A minibinder at the edge of a peptide deformylase sheet

The starting design is a 94-residue minibinder that lays one strand alongside a strand of its target, peptide deformylase from a Bacillota bacterium. These structures and effects are computational: prediction, not an assay, supplies every pose and outcome.

Target sequence: MAVRDIKKFGDPVLRFKVQPVKAFNAETIKILEDMAETMEHYKGVGLAAPQIGLNLALVVIRPGEDFPVFEFINPRITSCSGEEIDVEGCLSVAGIFGEVPRCTQVEMDYQDRKGRRKVLNTSGFFARIIQHELDHLSGVLFVDKVINFVSGEE

Starting design: QTLAERPPDEVRAIEEDGGEVTFPPPVRWILIEDPDDPPILYLLDADGELLVYIDANVEDDPDLPGHLNGRVLSAEQDEETRTLTIRLAPARRQ

A model of the two together, with the target as the first chain:
Amino acid sequence: MAVRDIKKFGDPVLRFKVQPVKAFNAETIKILEDMAETMEHYKGVGLAAPQIGLNLALVVIRPGEDFPVFEFINPRITSCSGEEIDVEGCLSVAGIFGEVPRCTQVEMDYQDRKGRRKVLNTSGFFARIIQHELDHLSGVLFVDKVINFVSGEE
Amino acid sequence: QTLAERPPDEVRAIEEDGGEVTFPPPVRWILIEDPDDPPILYLLDADGELLVYIDANVEDDPDLPGHLNGRVLSAEQDEETRTLTIRLAPARRQ
């Protein structure tokens, strides 16, 4: 496992639409493990593969210490409802925070590391992280959706 | 706070015989479904802290507080009331 460098705002890789993962092999698992290590090293709650320079549909999330690292391959939101505004930040946009409206509940299709299809339904903070990370897979950064920037002192 | 804010006892009460439990907002959840395996449910409080983790494929472990060995049938939120209803199957017998 290795900590990877985080790509920063302005890097073109953060703006392209990713390619789906087709191979569920040792290389893909290695990338997921590096992503989890990178996320933990920088104390993030989520990370998308473009943030480490990879044009792949891979996301890892760990919302708190009592949870496993969730691994999402080829994730796609299929349902989104409700609205809540809360503060977001991003490892790729250091020192910038802002209020972003998100759905309060999402349903998402994805594949696990063995390629098995799964459906996830969730609400609250986890739903917010999912929407944030999946935006990265479409070249969208949270600053594109901020309605009010907040001071970095918080 | 309400009884539903920290509901592991209410979920534990239906673990053996199955049943239905309802939680008022602002309860949160993560439900993972797989066509080949029973669903896994994480139930969270308003602050995102884990209240109970339910997975039919994990043995009861005293080192995992809030964990229940149960088979989730459904976890559904009413759009108007925002009330979450969880249904568990009865535990397998013998």
């Amino acid at each position: 496992m290795a900590v990877r460098d985080i790509k920063k705002f302005g890097d073109p890789v953060l703006r392209f639409k990713v390619q789906p993962v087709k191979a569920f092999n040792a290389e893909t698992i290695k990338i997921l493990e590096d992503m989890a290590e990178t996320m933990e090293h920088y104390k993030g709650v989520g990370l998308a593969a473009p943030q480490i320079g990879l044009n792949l549909a891979l996301v890892v999330i760990r919302p708190g210490e009592d949870f496993p690292v969730f691994e999402f391959i080829n994730p796609r939101i299929t349902s989104c409802s409700g609205e809540e505004i809360d503060v977001e930040g991003c490892l790729s946009v250091a020192g910038i925070f802002g209020e972003v409206p998100r759905c309060t509940q999402v349903e998402m299709d994805y594949q696990d590391r063995k390629g098995r299809r799964k459906v996830l339904n969730t609400s609250g903070f986890f739903a917010r992280i999912i929407q944030h990370e999946l935006d990265h897979l479409s070249g969208v950064l949270f600053v594109d959706k901020v309605i009010n920037f907040v001071s970095g002192e918080e | 706070q309400t009884l539903a804010e920290r509901p592991p006892d209410e979920v534990r009460a239906i673990e053996e015989d199955g049943g239905e439990v309802t939680f008022p907002p602002p309860v949160r959840w993560i439900l993972i479904e797989d066509p080949d395996d029973p669903p896994i449910l994480y139930l969270l409080d308003a602050d995102g802290e884990l209240l109970v983790y339910i997975d039919a494929n994990v043995e009861d472990d005293p080192d995992l507080p809030g964990h229940l060995n149960g088979r989730v049938l459904s976890a559904e939120q009413d759009e108007e009331t925002r009330t979450l209803t969880i249904r568990l199957a009865p535990a397998r017998r013998q």

The backbones of binder residues Trp29, Leu31 and Glu33, in the second strand, form hydrogen bonds with those of target Ser123, Asn121 and Val119. Between them, binder Ile30 and Ile32 rest on target Phe70 and Leu120, with Ile30 also reaching Phe126. From the third strand, binder Tyr42 and Leu44 cover target Phe67, and binder Asp37, in a loop, forms a salt bridge with target Arg116. Each step below is compared with the reference, the best design up to that point.

Judged against the reference, W29F confers no appreciable change in predicted binding. Binder Trp29 lies against target Gln105, Thr122 and Ser123 and hydrogen-bonds to Asn121. Phenylalanine, which has no ring nitrogen to donate a hydrogen bond, gives up the Asn121 bonds and the Gln105 contact, but packs along Asn121 to Ser123 and keeps the backbone pairing. The smaller ring seems sufficient, though with no gain Trp29 stays.

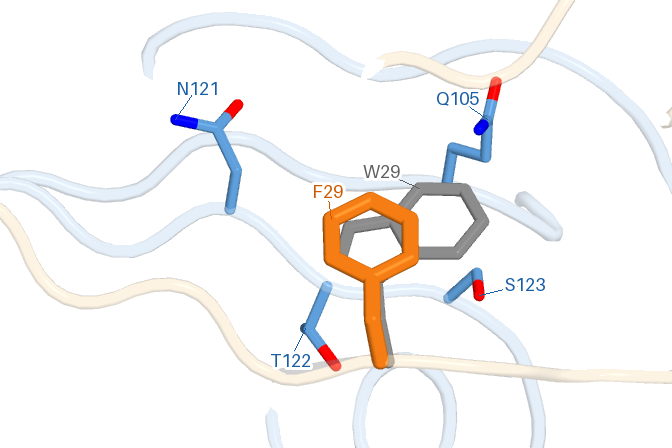
W29F beside target Gln105, Asn121, Thr122 and Ser123, with the old side chain gray, the new one orange and target residues blue. In every panel, a dashed line is a polar contact in that particular model; only those that persist from model to model count as bonds in the text.

Predicted binding to the target, given I30L, drops sharply. Binder Ile30 sits among target Phe70, Leu120 and Phe126, and with leucine there is no reliable pose to examine. The two residues are equal in size and similarly hydrophobic, so shape is the likely difference: isoleucine branches at the beta carbon, which suits a strand and may fit this patch more closely.

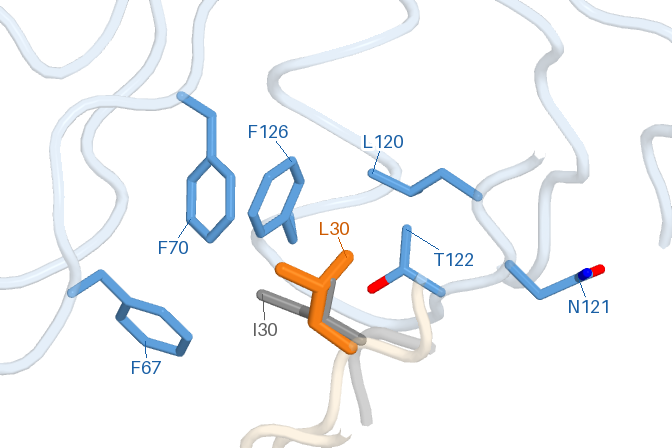
I30L among target Phe67, Phe70, Leu120, Asn121, Thr122 and Phe126.

With E49Y, the binder is expected to hold the target about as tightly as the reference does. Binder Glu49, in a loop, lies near the like charge of target Asp66. Tyrosine removes that pairing but finds no lasting contact of its own. The repulsion probably costs little, and Glu49 is kept.

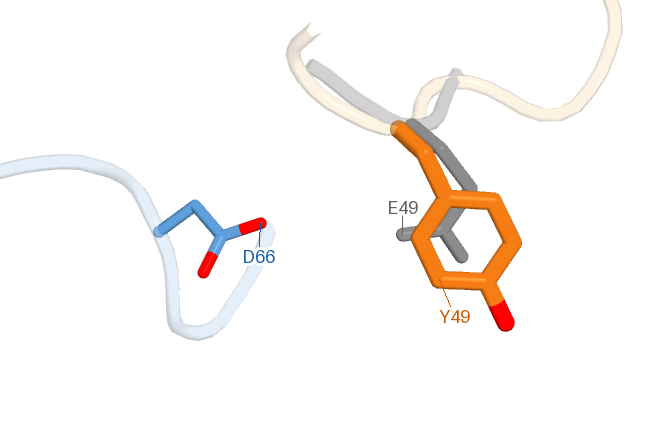
E49Y near target Asp66.

If L31M is tested, it should come out behind the reference, according to the prediction. Both residues make the same backbone hydrogen bond to target Asn121, and the losses fall on neighbors: binder Trp29 no longer hydrogen-bonds to Asn121, and binder Arg28 loses its packing on target Ser123. The more flexible methionine may let this end of the strand settle differently.

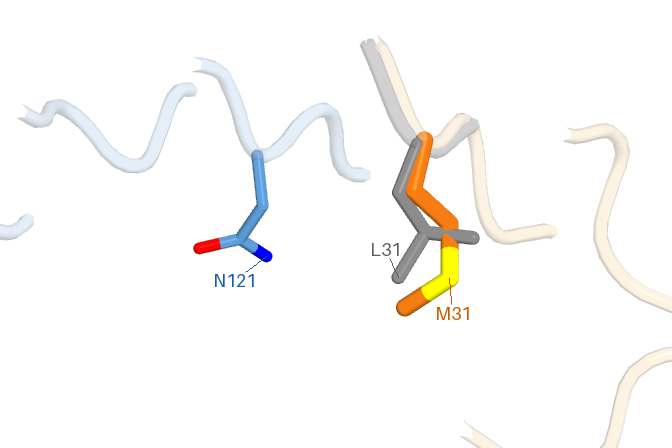
L31M opposite target Asn121.

Set against the reference, Y42R confers greatly diminished binding in the prediction. The ring of binder Tyr42 lies on target Phe67, Pro68 and Phe70, whereas the arginine variant cannot be placed with confidence. A flexible, charged side chain is presumably a poor substitute for a flat ring on such a nonpolar surface.

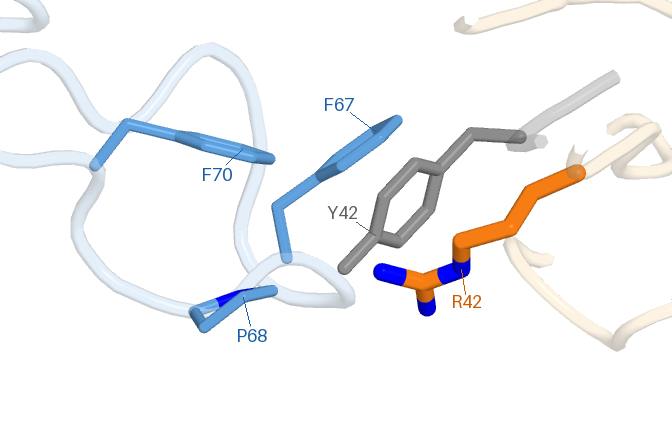
Y42R beside target Phe67, Pro68 and Phe70.

Given R28D and I32Y together, computed binding falls steeply. Binder Asp28 keeps the arginine's packing on target Ser123 and Gly124 and adds a hydrogen bond to Ser123, while binder Tyr32 touches target Phe70 and Leu120 as isoleucine did. However, binder Ile30 loses Phe70, and binder Trp29 trades its hydrogen bonds to target Asn121 for packing there and a bond to Ser123. The bulky tyrosine may crowd the hydrophobic patch, but its effect cannot be separated from the charge reversal at position 28.

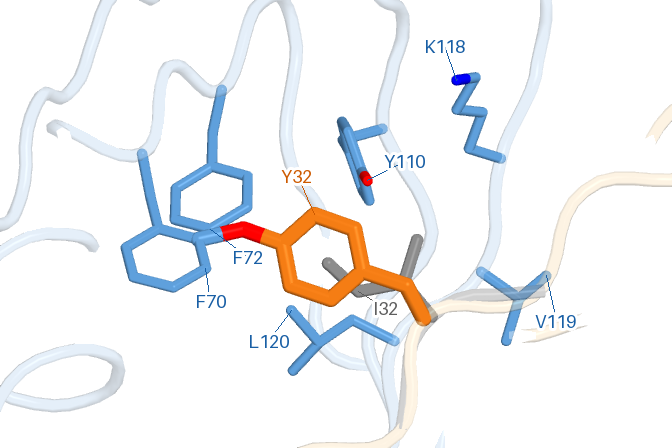
I32Y among target Phe70, Phe72, Tyr110, Lys118, Val119 and Leu120.

With E33R and Y42E, the binder is predicted to hold the target far more loosely. Binder Glu33 pairs with target Val119 through its backbone and binder Tyr42 covers the nonpolar patch around target Phe67, but the double mutant has no dependable pose. A charge again replaces the ring at position 42, which could be explanation enough, so little is learned about Arg33.

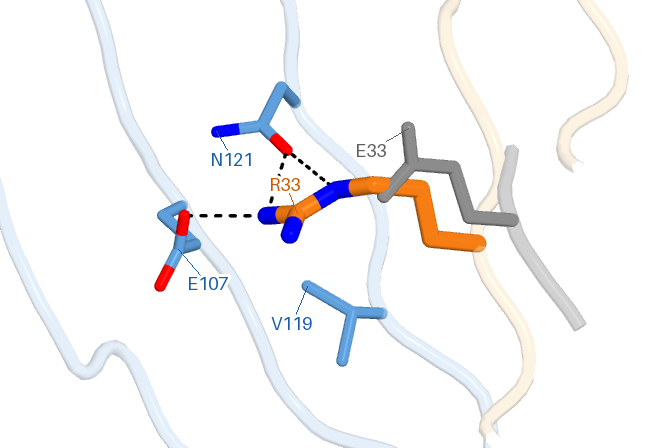
E33R near target Glu107, Val119 and Asn121.

The pair I30F and E33D should come out far behind the reference in predicted binding. No trustworthy pose remains to show what becomes of the hydrophobic contacts of binder Ile30 or the backbone bond of binder Glu33. Phenylalanine may be too large for the space by target Leu120 and Phe126, and aspartate is a poor strand former, so either could contribute.

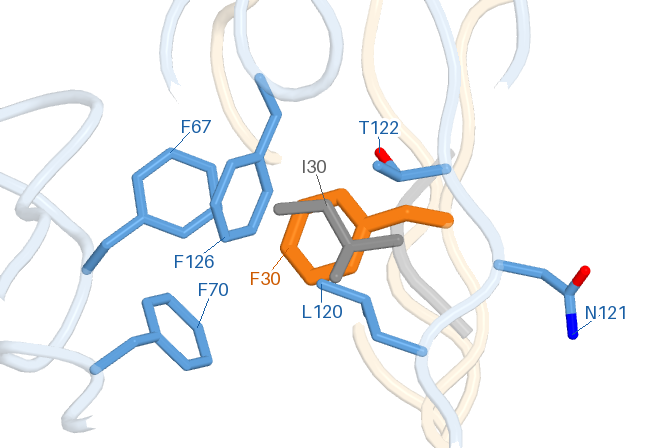
I30F among target Phe67, Phe70, Leu120, Asn121, Thr122 and Phe126.

Judged against the reference, I30T with E33D confers much weaker predicted binding. The pose is again uncertain. Threonine keeps the beta branch of binder Ile30, but is smaller and would bring a hydroxyl to the nonpolar target Phe70, Leu120 and Phe126. That fits a need for both shape and hydrophobicity, although the accompanying Asp33 prevents a firm conclusion.

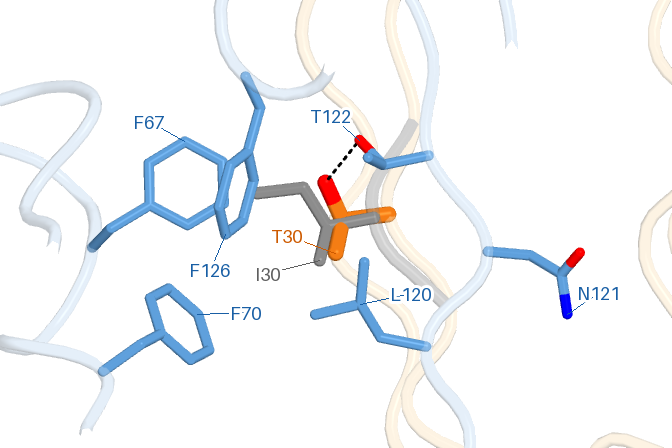
I30T among target Phe67, Phe70, Leu120, Asn121, Thr122 and Phe126.

Predicted binding, given E79L, rises markedly. Binder Glu79 sits in a loop and makes no persistent contact, whereas leucine packs on target Gln105. Nearby, binder Gln77 gains packing and a hydrogen bond with target Asn121, while binder Trp29 loses Gln105 and its bond to the Asn121 backbone, and binder Arg28 loses target Ser123. A nonpolar side chain can shelter against the aliphatic part of a glutamine, and this appears to draw another segment of the binder into the interface. The E79L design becomes the reference.

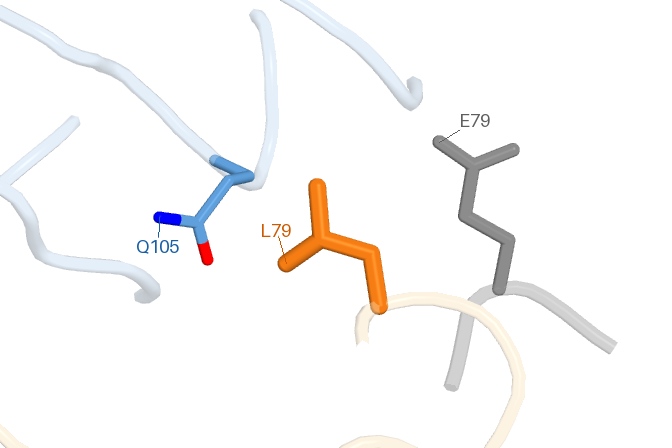
E79L beside target Gln105.

With L79S, the binder is expected to hold the target more loosely than the new reference. Serine does not keep the leucine's contact with target Gln105. Binder Gln77 lets go of target Asn121, and binder Trp29 returns to its earlier contacts with both residues. Serine is uncharged too, so the benefit of leucine probably involves its nonpolar bulk, beyond the removal of an acid. Leu79 stays.

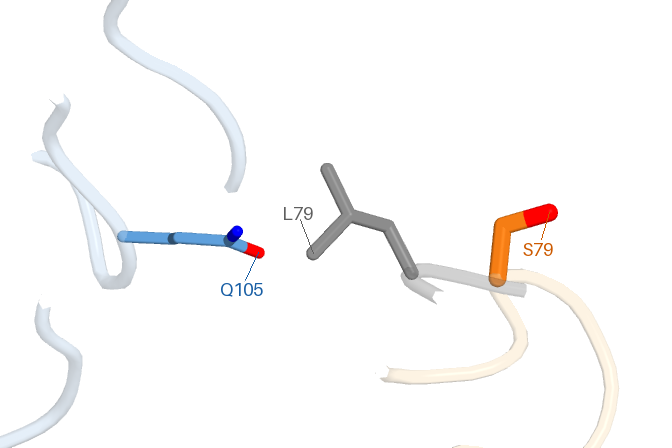
L79S beside target Gln105.

If R28N and W29F are tested together, the prediction is that they come out ahead of the reference. Binder Arg28 touches only target Gly124, while the shorter asparagine also packs on Ser123 and hydrogen-bonds to it. Binder Phe29 lies along target Asn121 to Ser123 and pairs with the Ser123 backbone, where the tryptophan in the reference holds only a backbone hydrogen bond to Thr122. Binder Gln77 moves from Asn121 to hydrogen bonds with target Gln105 and Ser123, and binder Leu79 adds target Ser81, though binder Ile32 loses target Lys118.

The smaller residues may leave room for Gln77 and Leu79 to settle. W29F alone was neutral, but that was before Leu79 was present, so neither mutation can take sole credit. Both are carried into the new reference.

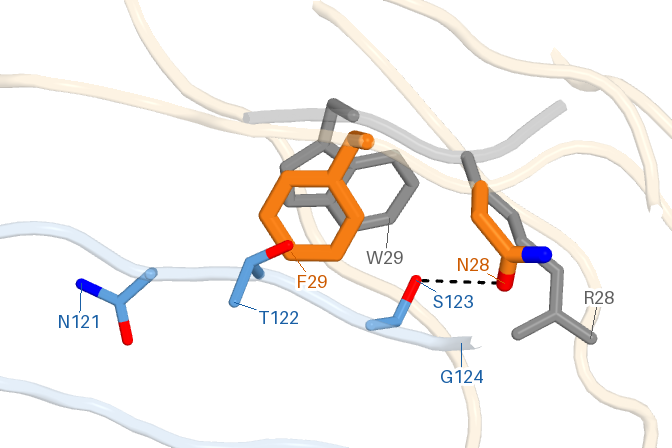
R28N and W29F beside target Asn121, Thr122, Ser123 and Gly124.

Relative to the reference, I40V confers essentially no change in modelled binding. Binder position 40 lies in the third strand, and neither residue makes a stable contact with the target. Valine keeps the beta branch and is only one carbon smaller, so the strand is probably undisturbed. Ile40 is retained.

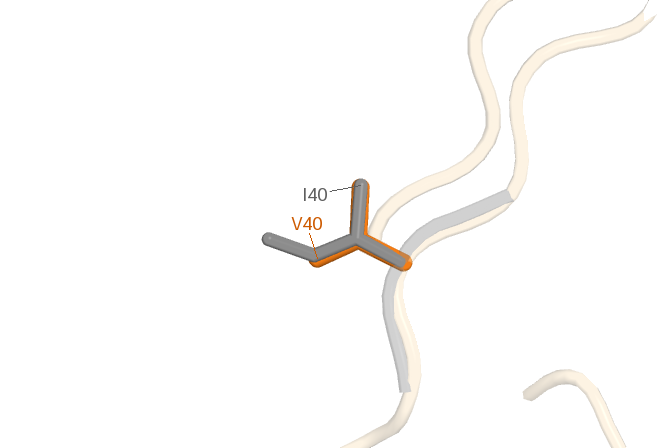
I40V, with no target residue close enough to be drawn.

Given E33T and R71P, predicted binding drops. Binder Thr33 preserves the glutamate's backbone pairing with target Val119 and adds a further hydrogen bond to that backbone. Binder position 71, in a loop, stays clear of the target as either arginine or proline. The contacts do not explain the decline; proline might strain its loop, but the two effects are not separated, and neither mutation is kept.

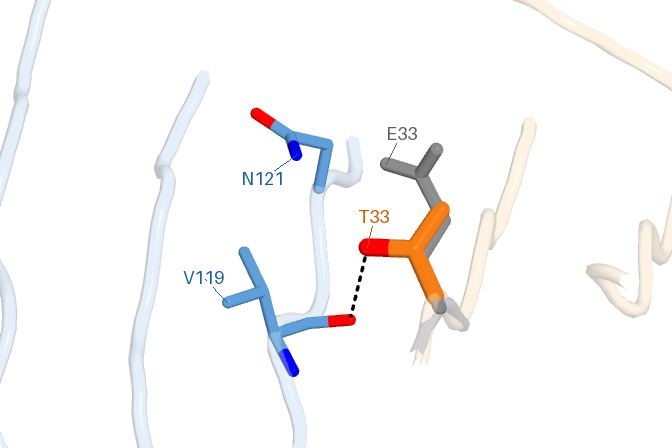
E33T near target Val119 and Asn121.

With E16D, the binder is predicted to hold the target much as the reference does. This binder loop position has no steady contact before or after, and shortening the side chain leaves its charge intact. Glu16 remains.

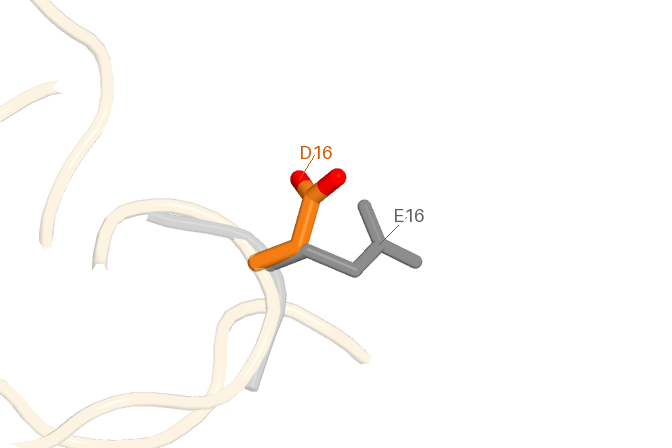
E16D, with no target residue near enough to be shown.

If E59P is tested, it should come out level with the reference in computed binding. Neither glutamate nor proline engages the target from this binder loop, which apparently tolerates both the lost charge and the stiffer backbone. The mutation is not adopted.

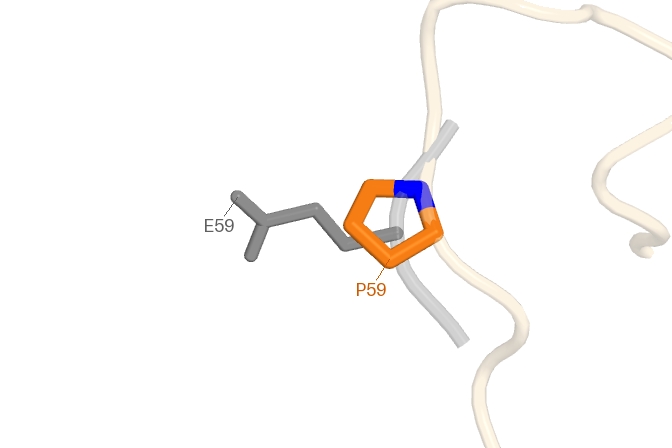
E59P, with no target residue within drawing range.

Judged against the reference, L50S confers little or no change in predicted binding. Binder Leu50, in a loop, rests on target Asp66 and Phe67, and serine keeps only the Phe67 contact. Together with E49Y, this suggests that the rim near Asp66 contributes little. Leu50 stays.

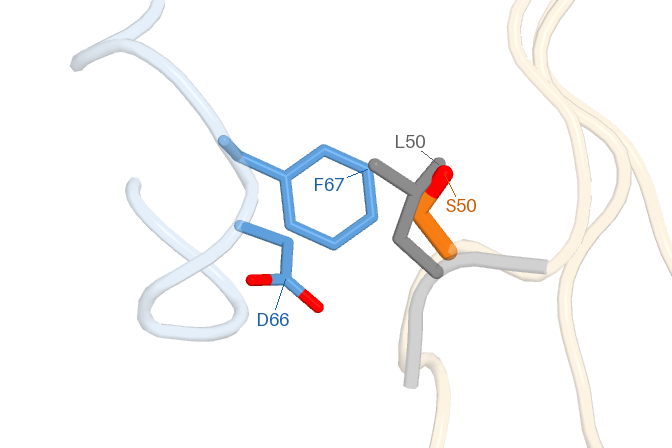
L50S beside target Asp66 and Phe67.

The best design overall carries R28N, W29F and E79L. Its interface is modelled with confidence, and it is predicted to bind far better than the start. It also shows salt bridges from binder Asp34 and Arg82 to target Lys118 and Glu84, respectively.

Final design: QTLAERPPDEVRAIEEDGGEVTFPPPVNFILIEDPDDPPILYLLDADGELLVYIDANVEDDPDLPGHLNGRVLSAEQDLETRTLTIRLAPARRQ

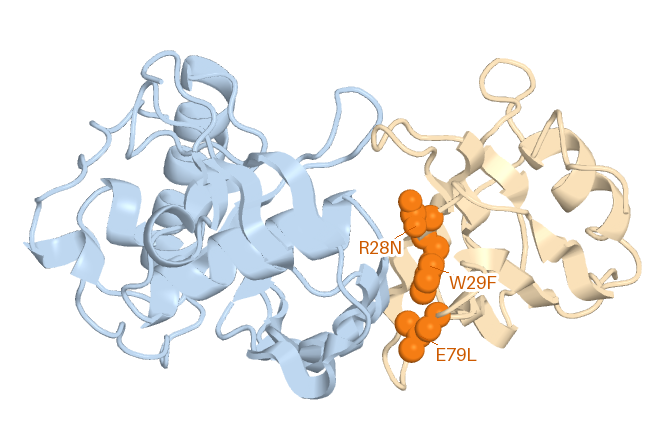
The whole final complex, with the target pale blue, the binder pale orange and side chains that differ from the start as orange spheres.

For this target, the predictions favor a binder strand that pairs with the backbone from Val119 to Ser123, supported by closely fitted nonpolar side chains. On the binder, they favor isoleucine at position 30 against target Phe70, Leu120 and Phe126, leucine over methionine at 31, and the ring of Tyr42 over target Phe67, Pro68 and Phe70. Ile32 and Glu33 are prudent to keep, though their replacements appear only in pairs.

At the end of the strand, the predictions favor a nonpolar leucine at binder position 79 against target Gln105, with the compact, polar Asn28 and aromatic Phe29 together near target Ser123. The things to avoid are a charge at binder position 42, even a subtle change of shape at 30, and a small polar or acidic residue at 79. The changes tried near target Asp66 offer no predicted gain.